The target is a DUF2203 family protein from Chloroflexota.

Target sequence: MPKFFTLAEANEALKVIRPIMDEVMLIRERILDNQPEIWAVVEKSAGNGGNPVLSKMVVEFEKFDALLHQILDTGVQIKNINIGLLDFSAMKAGREVYLCWQHGEGDIAFWHEVDAGYAGRQPIALF

Starting minibinder sequence: MSESKKQLIELIEALEELLDENPDATQEELEEVIDQYKDNPFIEFLKEPIKKFIKELKAFADGDDSENNEEKAKRIKAKLSIIKKGLQ

In silico complex, binder last:
Amino acid sequence: MPKFFTLAEANEALKVIRPIMDEVMLIRERILDNQPEIWAVVEKSAGNGGNPVLSKMVVEFEKFDALLHQILDTGVQIKNINIGLLDFSAMKAGREVYLCWQHGEGDIAFWHEVDAGYAGRQPIALF
Amino acid sequence: MSESKKQLIELIEALEELLDENPDATQEELEEVIDQYKDNPFIEFLKEPIKKFIKELKAFADGDDSENNEEKAKRIKAKLSIIKKGLQ
């Protein structure tokens, strides 16, 4: 079960999450940038003892795994990692809602009903 | 445990299994295997790079029009095996 965050608690967690999410997004960009080099290794196939390009990719995956676990340890839900979209479980008038944050945003500015998703985001002033 | 390595190996094996069952699998059918992992954050994180790489594998295999679909599928699987071995 996710923890319930107050708005203040969610903004405090974001202080830790933001630099981690920055690094996650950089890892994605490096993986994408390395695609031609990875393909070149695969094309040559046999005779390539060790795989320095593939070994570097494994290091990137291990770093991503560690960073992802750090994010999840805060109790936040990852809704779409490709755009850095997170939901923080919160209570509003006795019911569960989500405080909603996407990588690149500042402090929490939006919330939505559990079943509304990103498309149903409302300004935090209405929380 | 390297969870991201394990999950990527599982995806590769699912792709190999699809090609065993359907050697003429289209790009779209191969991408559907990736989409079955949508709840897996490691696969979802790498979804677009993986799809691009699969597209390159298909283009590589399709470059020899003299091969039938089973031969083309074997070439794709050979390249997948190289990647899988590199992850291990």
């Amino acid at each position: 079960m996710p923890k319930f965050f107050t708005l203040a608690e969610a903004n405090e967690a974001l202080k830790v999450i933001r630099p981690i999410m920055d690094e996650v997004m950089l890892i994605r960009e490096r993986i994408l940038d390395n695609q031609p080099e990875i393909w070149a290794v695969v094309e040559k196939s046999a005779g390539n003892g060790g795989n320095p390009v593939l070994s570097k990719m494994v290091v990137e995956f291990e770093k991503f795994d560690a960073l992802l676990h750090q994010i999840l340890d805060t109790g936040v839900q990852i809704k779409n990692i490709n755009i850095g979209l997170l939901d923080f479980s919160a209570m509003k008038a006795g019911r569960e809602v989500y405080l909603c944050w996407q990588h690149g945003e500042g402090d929490i500015a939006f919330w939505h009903e559990v079943d509304a998703g990103y498309a149903g985001r409302q300004p935090i002033a209405l929380f | 445990m390297s969870e991201s390595k394990k999950q990527l190996i599982e995806l590769i094996e699912a792709l190999e299994e699809l090609l065993d069952e359907n050697p003429d699998a289209t790009q779209e059918e191969l991408e559907e295997v990736i989409d079955q992992y949508k709840d897996n954050p490691f696969i979802e994180f790498l979804k677009e790079p993986i799809k691009k790489f699969i597209k390159e594998l298909k283009a590589f295999a399709d470059g020899d029009d003299s091969e039938n679909n089973e031969e083309k599928a074997k070439r794709i699987k050979a390249k997948l095996s190289i990647i899988k071995k590199g992850l291990q």

Nothing here is measured in a lab: structures and outcomes alike are computer predictions.

The first candidate makes the changes E48H and K79E in the binder. E48 only grazes target R28, while K79 lies against target V42 and E43 and hydrogen-bonds to their backbone. For binding, the pair is predicted to be highly detrimental, and the starting design remains the running best. No reliable pose emerges. A glutamate at 79 would lose those hydrogen bonds and could repel target E43, though E48H may share the blame.

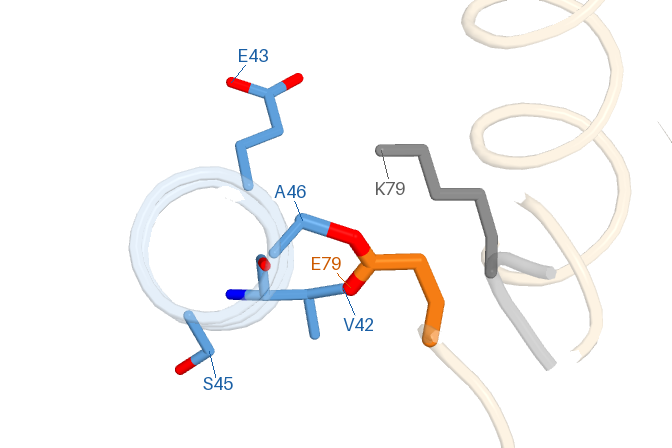
Binder K79E beside target V42, E43, S45 and A46, with the old side chain gray, the new one orange and target residues blue. Only one of the repeated predictions is pictured each time, with dashes for its possible hydrogen bonds; the text follows the consensus of the predictions, so the two can differ.

Next come E3R and F45W. Binder E3 brushes target D65, and F45 nestles among target V24, I27, R28, F64 and I81. Together they may render the binder far less potent than the running best, according to the prediction, and both are dropped. The complex cannot be placed with confidence. Tryptophan may be too bulky for this pocket, but its effect is not isolated.

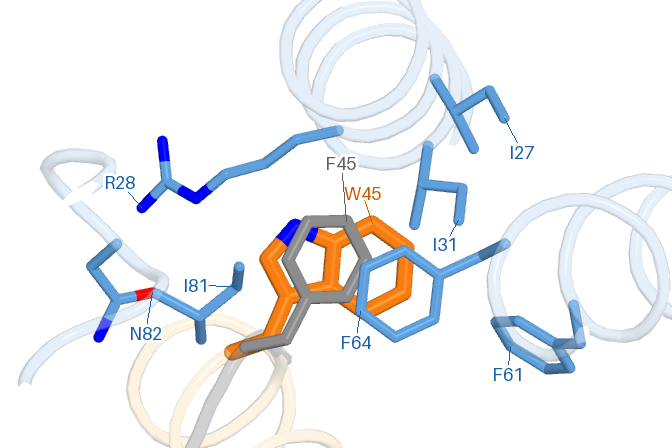
Binder F45W among target I27, R28, I31, F61, F64 and I81.

F53Y adds a hydroxyl to a binder ring resting on target W39 and V42. Predicted recognition of the target is about the same, so the running best stands. In a shifted pose, tyrosine keeps W39, loses V42 and hydrogen-bonds to target E43. The gains and losses plausibly cancel.

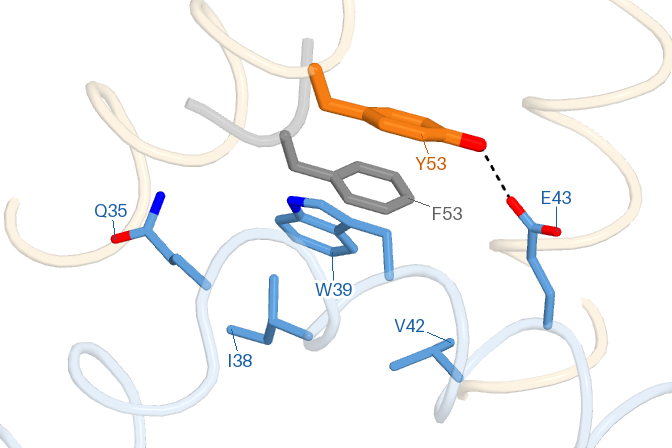
Binder F53Y near target Q35, W39, V42 and E43.

E44D shortens a binder side chain that leans on target I81, at a position whose backbone hydrogen-bonds to target N82. With this change, the target is expected to find the binder a tighter partner, and the candidate becomes the running best. Aspartate gives up the I81 packing and bonds to N82 through its side chain, which may suit this polar loop better.

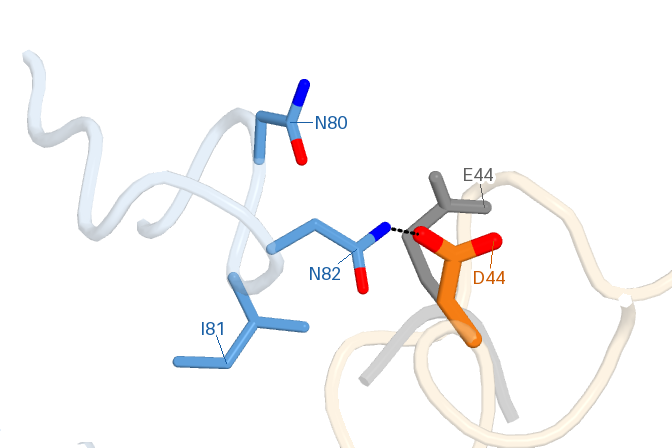
Binder E44D beside target N80, I81 and N82.

D44Q and F60I follow. Binder D44 holds that bond to target N82, while F60 now scarcely reaches target E43. The pair is predicted to be affinity-enhancing and is carried forward. The pose shifts, and Q44 hydrogen-bonds to the backbone of target K79 and I81 while its own backbone engages N82. I60 makes no lasting contact, and binder K79 gains a salt bridge to target E43. Glutamine's amide can donate to backbone carbonyls as aspartate cannot, a plausible explanation, although F60I may also contribute.

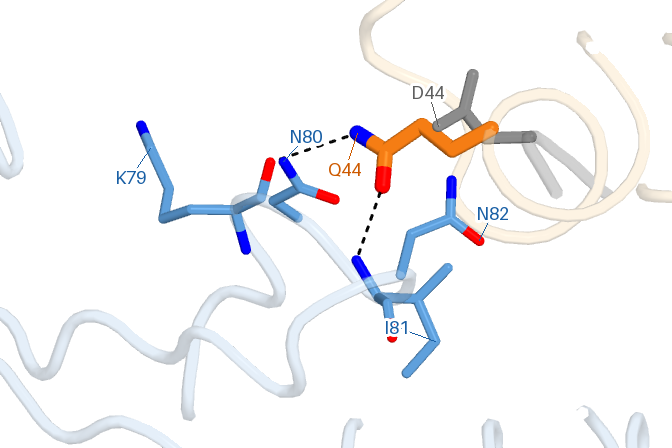
Binder D44Q beside target K79, N80, I81 and N82.

F45M replaces a binder ring that now touches target R28, I31, L32, F61 and F64. For binding, the change is computed to be detrimental, and it is set aside. Methionine keeps R28, I31 and F64 but loses L32 and F61, suggesting that it fills the pocket less completely in this pose.

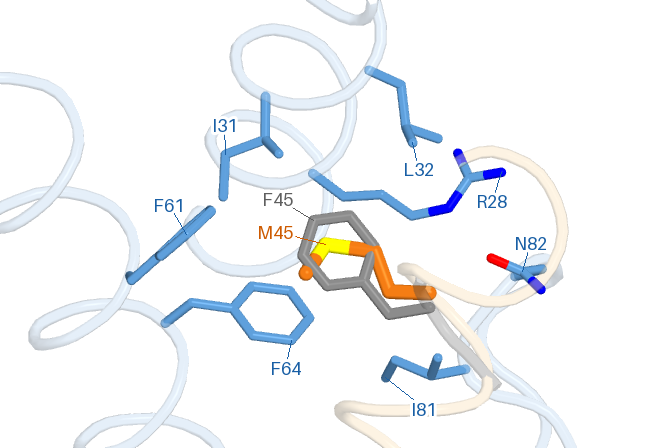
Binder F45M among target R28, I31, L32, F61 and F64.

Another candidate combines F42N, F45Y and K85F. Binder F42 sits against target F61, F64 and D65, F45 occupies its pocket, and K85 touches target A46. The combination is expected to leave the binder much less potent than the running best, which stays in place. There is no trustworthy pose to inspect. Burying polar groups at 42 and 45 could be costly on this oily surface, but the changes cannot be judged separately.

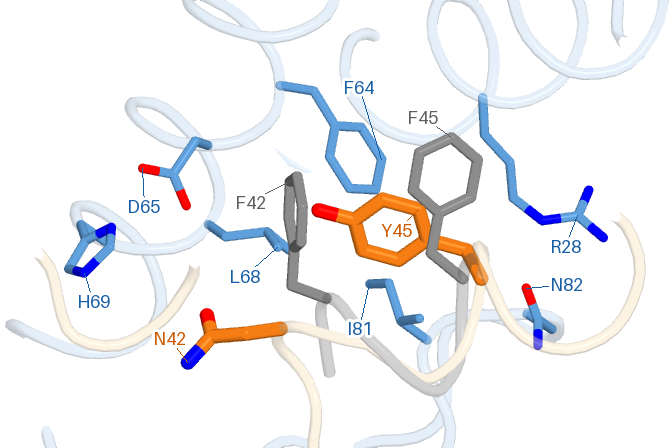
Binder F45Y and F42N, overlaid on the earlier design's pose, near target R28, F64, D65, L68 and I81.

P49Q alters a binder proline that meets target L32 and Q35. Modelled recognition is far poorer in this variant, so proline stays. Glutamine touches the same residues, but the pose moves: binder Q44 loses its bonds to the backbone of target K79 and I81, and F45 leaves target F61. Proline may therefore matter by shaping the binder's third helix so that its neighbors line up.

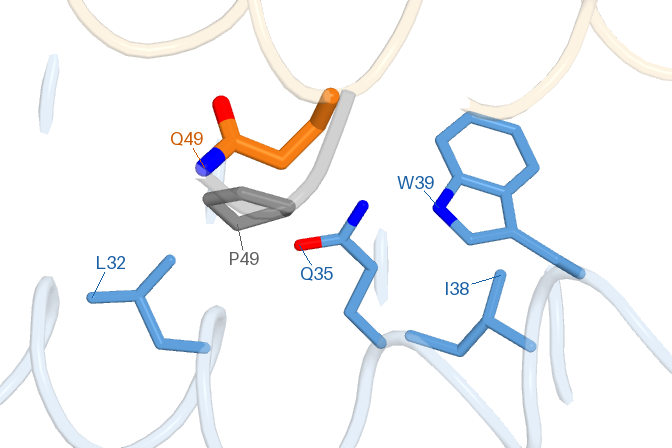
Binder P49Q near target L32, Q35, I38 and W39.

S4N enlarges a serine in the binder's first helix that hydrogen-bonds to target D65. The target is predicted to find this variant a much looser partner, and it is discarded. Asparagine keeps the hydrogen bond and adds packing against D65, so the contacts do not explain the loss.

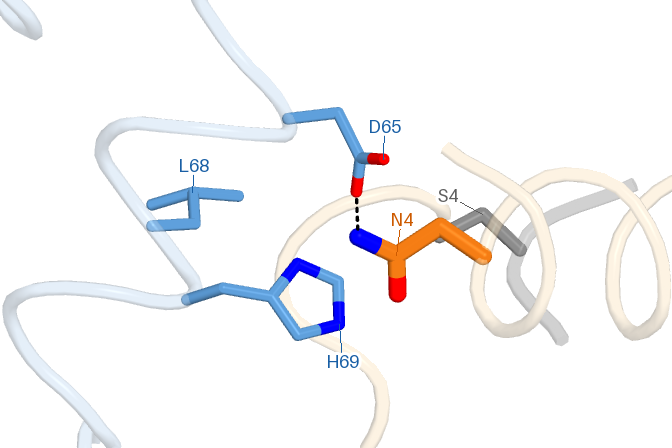
Binder S4N beside target D65, L68 and H69.

I83P affects the binder's fourth helix, where isoleucine contacts target W39, V42 and E43. The prediction marks it as strongly affinity-reducing, leaving the running best unchanged. Proline retains only W39, and the salt bridge from binder K79 to target E43 disappears. Lacking a backbone NH, proline probably disturbs the helix as well as covering less surface.

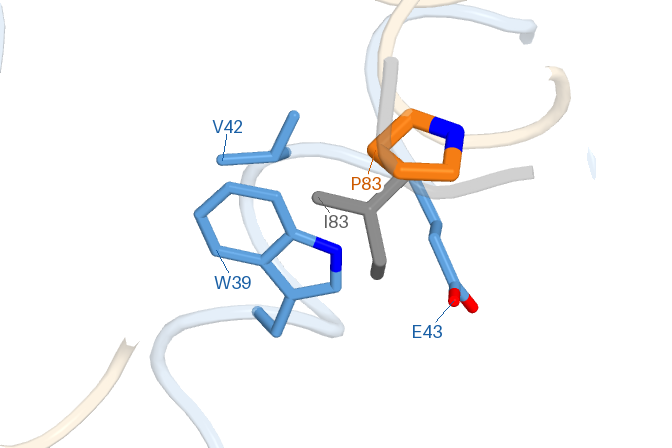
Binder I83P beside target W39, V42 and E43.

F42I is now paired with G86A. Binder F42 lies on target F61, F64 and D65, and G86 skims target V42, S45, A46 and G50. The predicted effect on binding is severely detrimental, and neither change is kept. I42 touches only F64, A86 meets target L54, and in the shifted pose binder I50 loses target W39. The added methyl at 86 may nudge the helix away from a close fit, though the smaller residue at 42 could also matter.

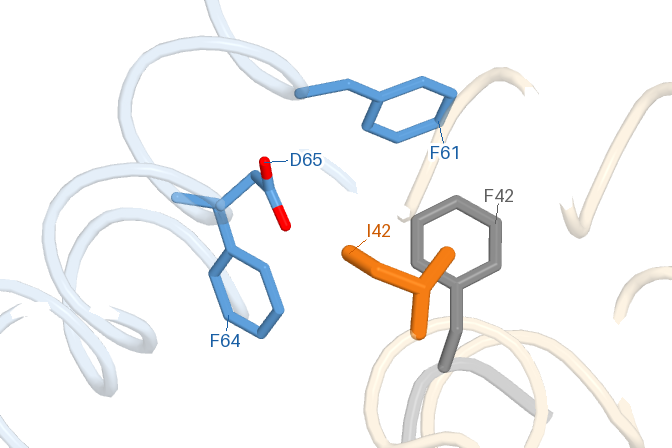
Binder F42I beside target F61, F64 and D65.

P41L, F45L and G86A arrive together. Binder P41 rests on target I78, F45 fills the pocket around target I31 and F64, and G86 lightly brushes the target near S45. Relative to the running best, they are computed to make the binder far less potent, so they go no further. L41 keeps I78, while L45 gains target I81 but loses I31, L32 and F61. Again A86 meets target L54, the pose shifts and binder I50 leaves target W39. This repetition casts suspicion on G86A without isolating it.

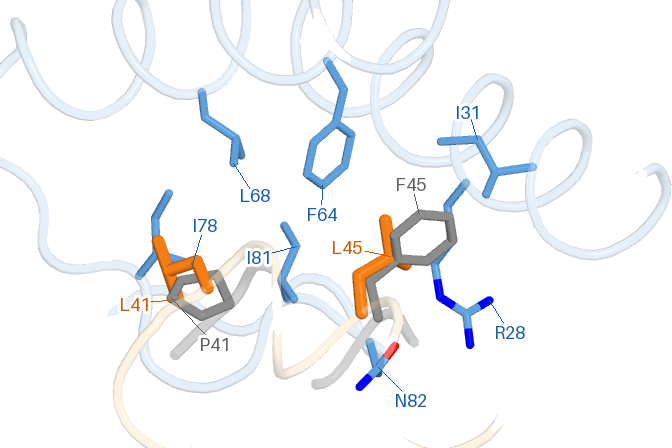
Binder F45L and P41L near target R28, I31, F64, L68, I78 and I81.

The next candidate carries K5S, F42I and I54L. Binder K5 and I54 have no persistent target contact, while F42 lies on target F61, F64 and D65. Predicted recognition is better, and this becomes the running best. I42 holds F61 and F64, S5 grazes target V58 and F61, and L54 still makes no steady contact. As the pose shifts, binder S2, E3 and S4 gain contacts with target E62, D65 and F61, respectively. A closer seating of the first helix may be the benefit. No single change can take credit, but isoleucine at 42 is tolerated in this company.

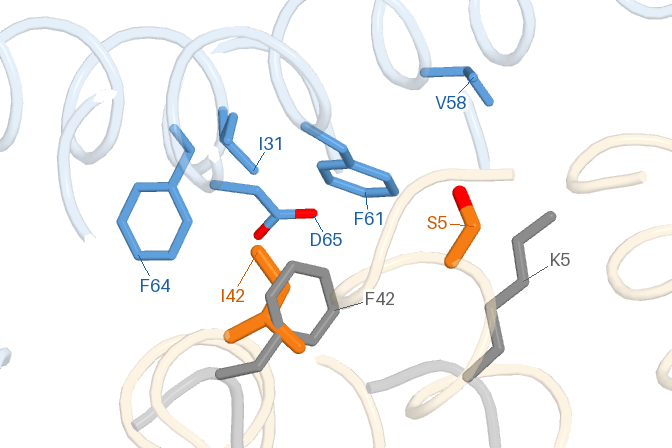
Binder F42I and K5S near target I31, V58, F61, F64 and D65.

F45M is tried on this new background, where binder F45 touches target R28, I31, L32, F64 and I81. The target is expected to find the result a tighter partner, and the change is adopted. Methionine keeps all of these except I81, which binder P41 picks up, and Q44 regains its bond to the backbone of target K79. Earlier, the same change cost contact with target L32 and F61. Here L32 is retained and the ring had already left F61, so a flexible side chain may fit with little to sacrifice.

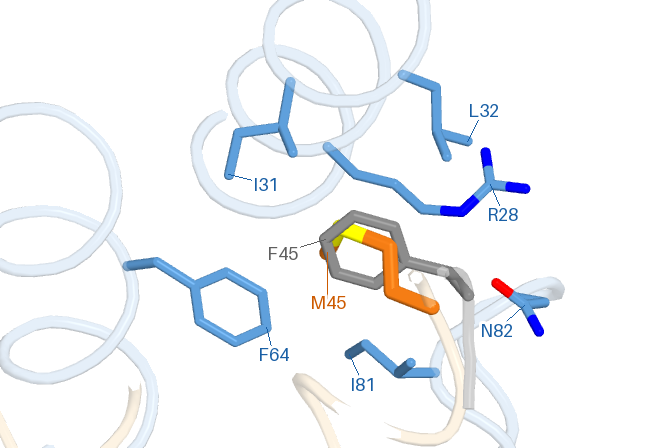
Binder F45M among target R28, I31, L32, F64 and I81.

E3A and L8A trim the binder's first helix, where E3's backbone hydrogen-bonds to target D65 and L8 leans on target F61. The pair is modelled as sharply affinity-reducing and is not retained. A3 hardly reaches D65, A8 loses F61, and binder S4 loses its backbone bond to D65. The helix seems to loosen its hold, though either change could be responsible.

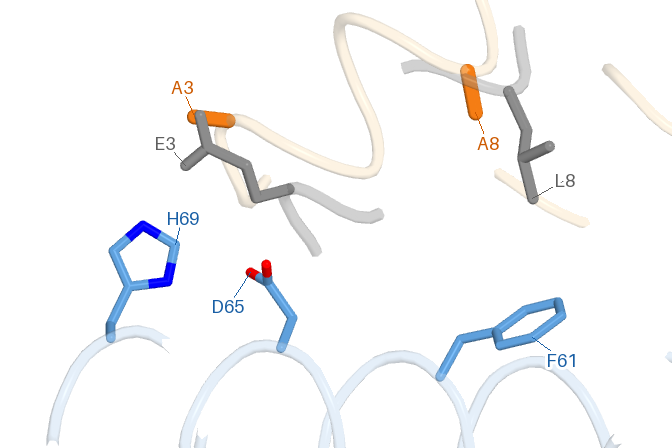
Binder E3A and L8A near target F61, D65 and H69.

L57F comes with K79G. Binder L57 just brushes target E43, while K79 lies along target V42 and E43 and hydrogen-bonds to the backbone of these and S45. For binding, the pair is predicted to be detrimental, so the running best holds. F57 gains packing on E43, but G79 only grazes V42. The new ring probably cannot repay the loss of lysine's bonds.

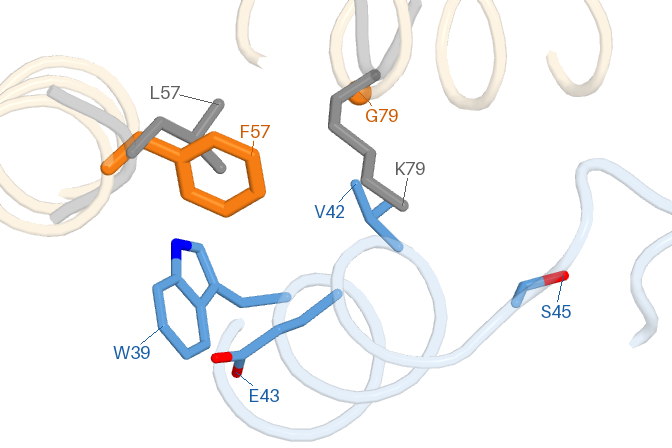
Binder K79G and L57F near target W39, V42, E43 and S45.

The best design overall carries K5S, F42I, E44Q, F45M, I54L and F60I. It has a confidently modelled interface and is predicted to bind far better than the start.

Final sequence: MSESSKQLIELIEALEELLDENPDATQEELEEVIDQYKDNPIIQMLKEPIKKFLKELKAIADGDDSENNEEKAKRIKAKLSIIKKGLQ

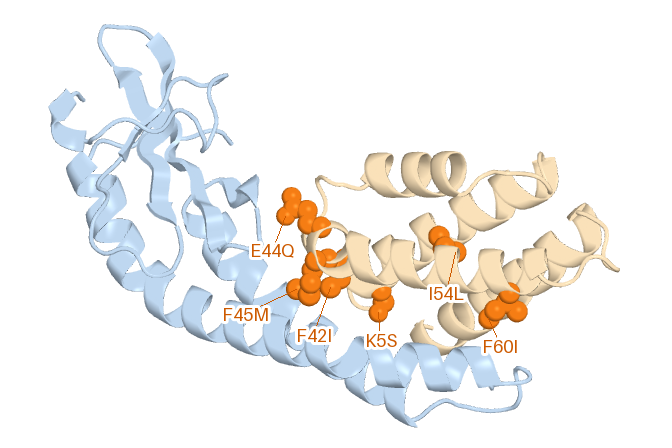
The final complex, with the target pale blue, the binder pale orange and side chains that differ from the start as orange spheres.

The predictions favor hydrophobic side chains at binder 8, 42, 45, 46 and 87, covering the target surface around I31, F61 and F64. At 45, methionine or phenylalanine is preferred depending on the surrounding sequence and pose. Target W39 and V42 form another patch, served by binder I50, I82, I83 and an aromatic ring at 53.

Around these patches, the favored polar partners are serine at binder 4 for target D65, glutamine at 44 for the backbone of target K79 and I81, and lysine at 79 for the backbone of target V42, E43 and S45. Proline is best kept at 49.

The clearest changes to avoid in the binder are S4N, P49Q and I83P, each predicted to be very costly alone. The predictions also discourage tryptophan, tyrosine or leucine at 45, asparagine at 42, alanine at 8 or 86, and removing the lysine at 79, although that evidence comes only from combined changes.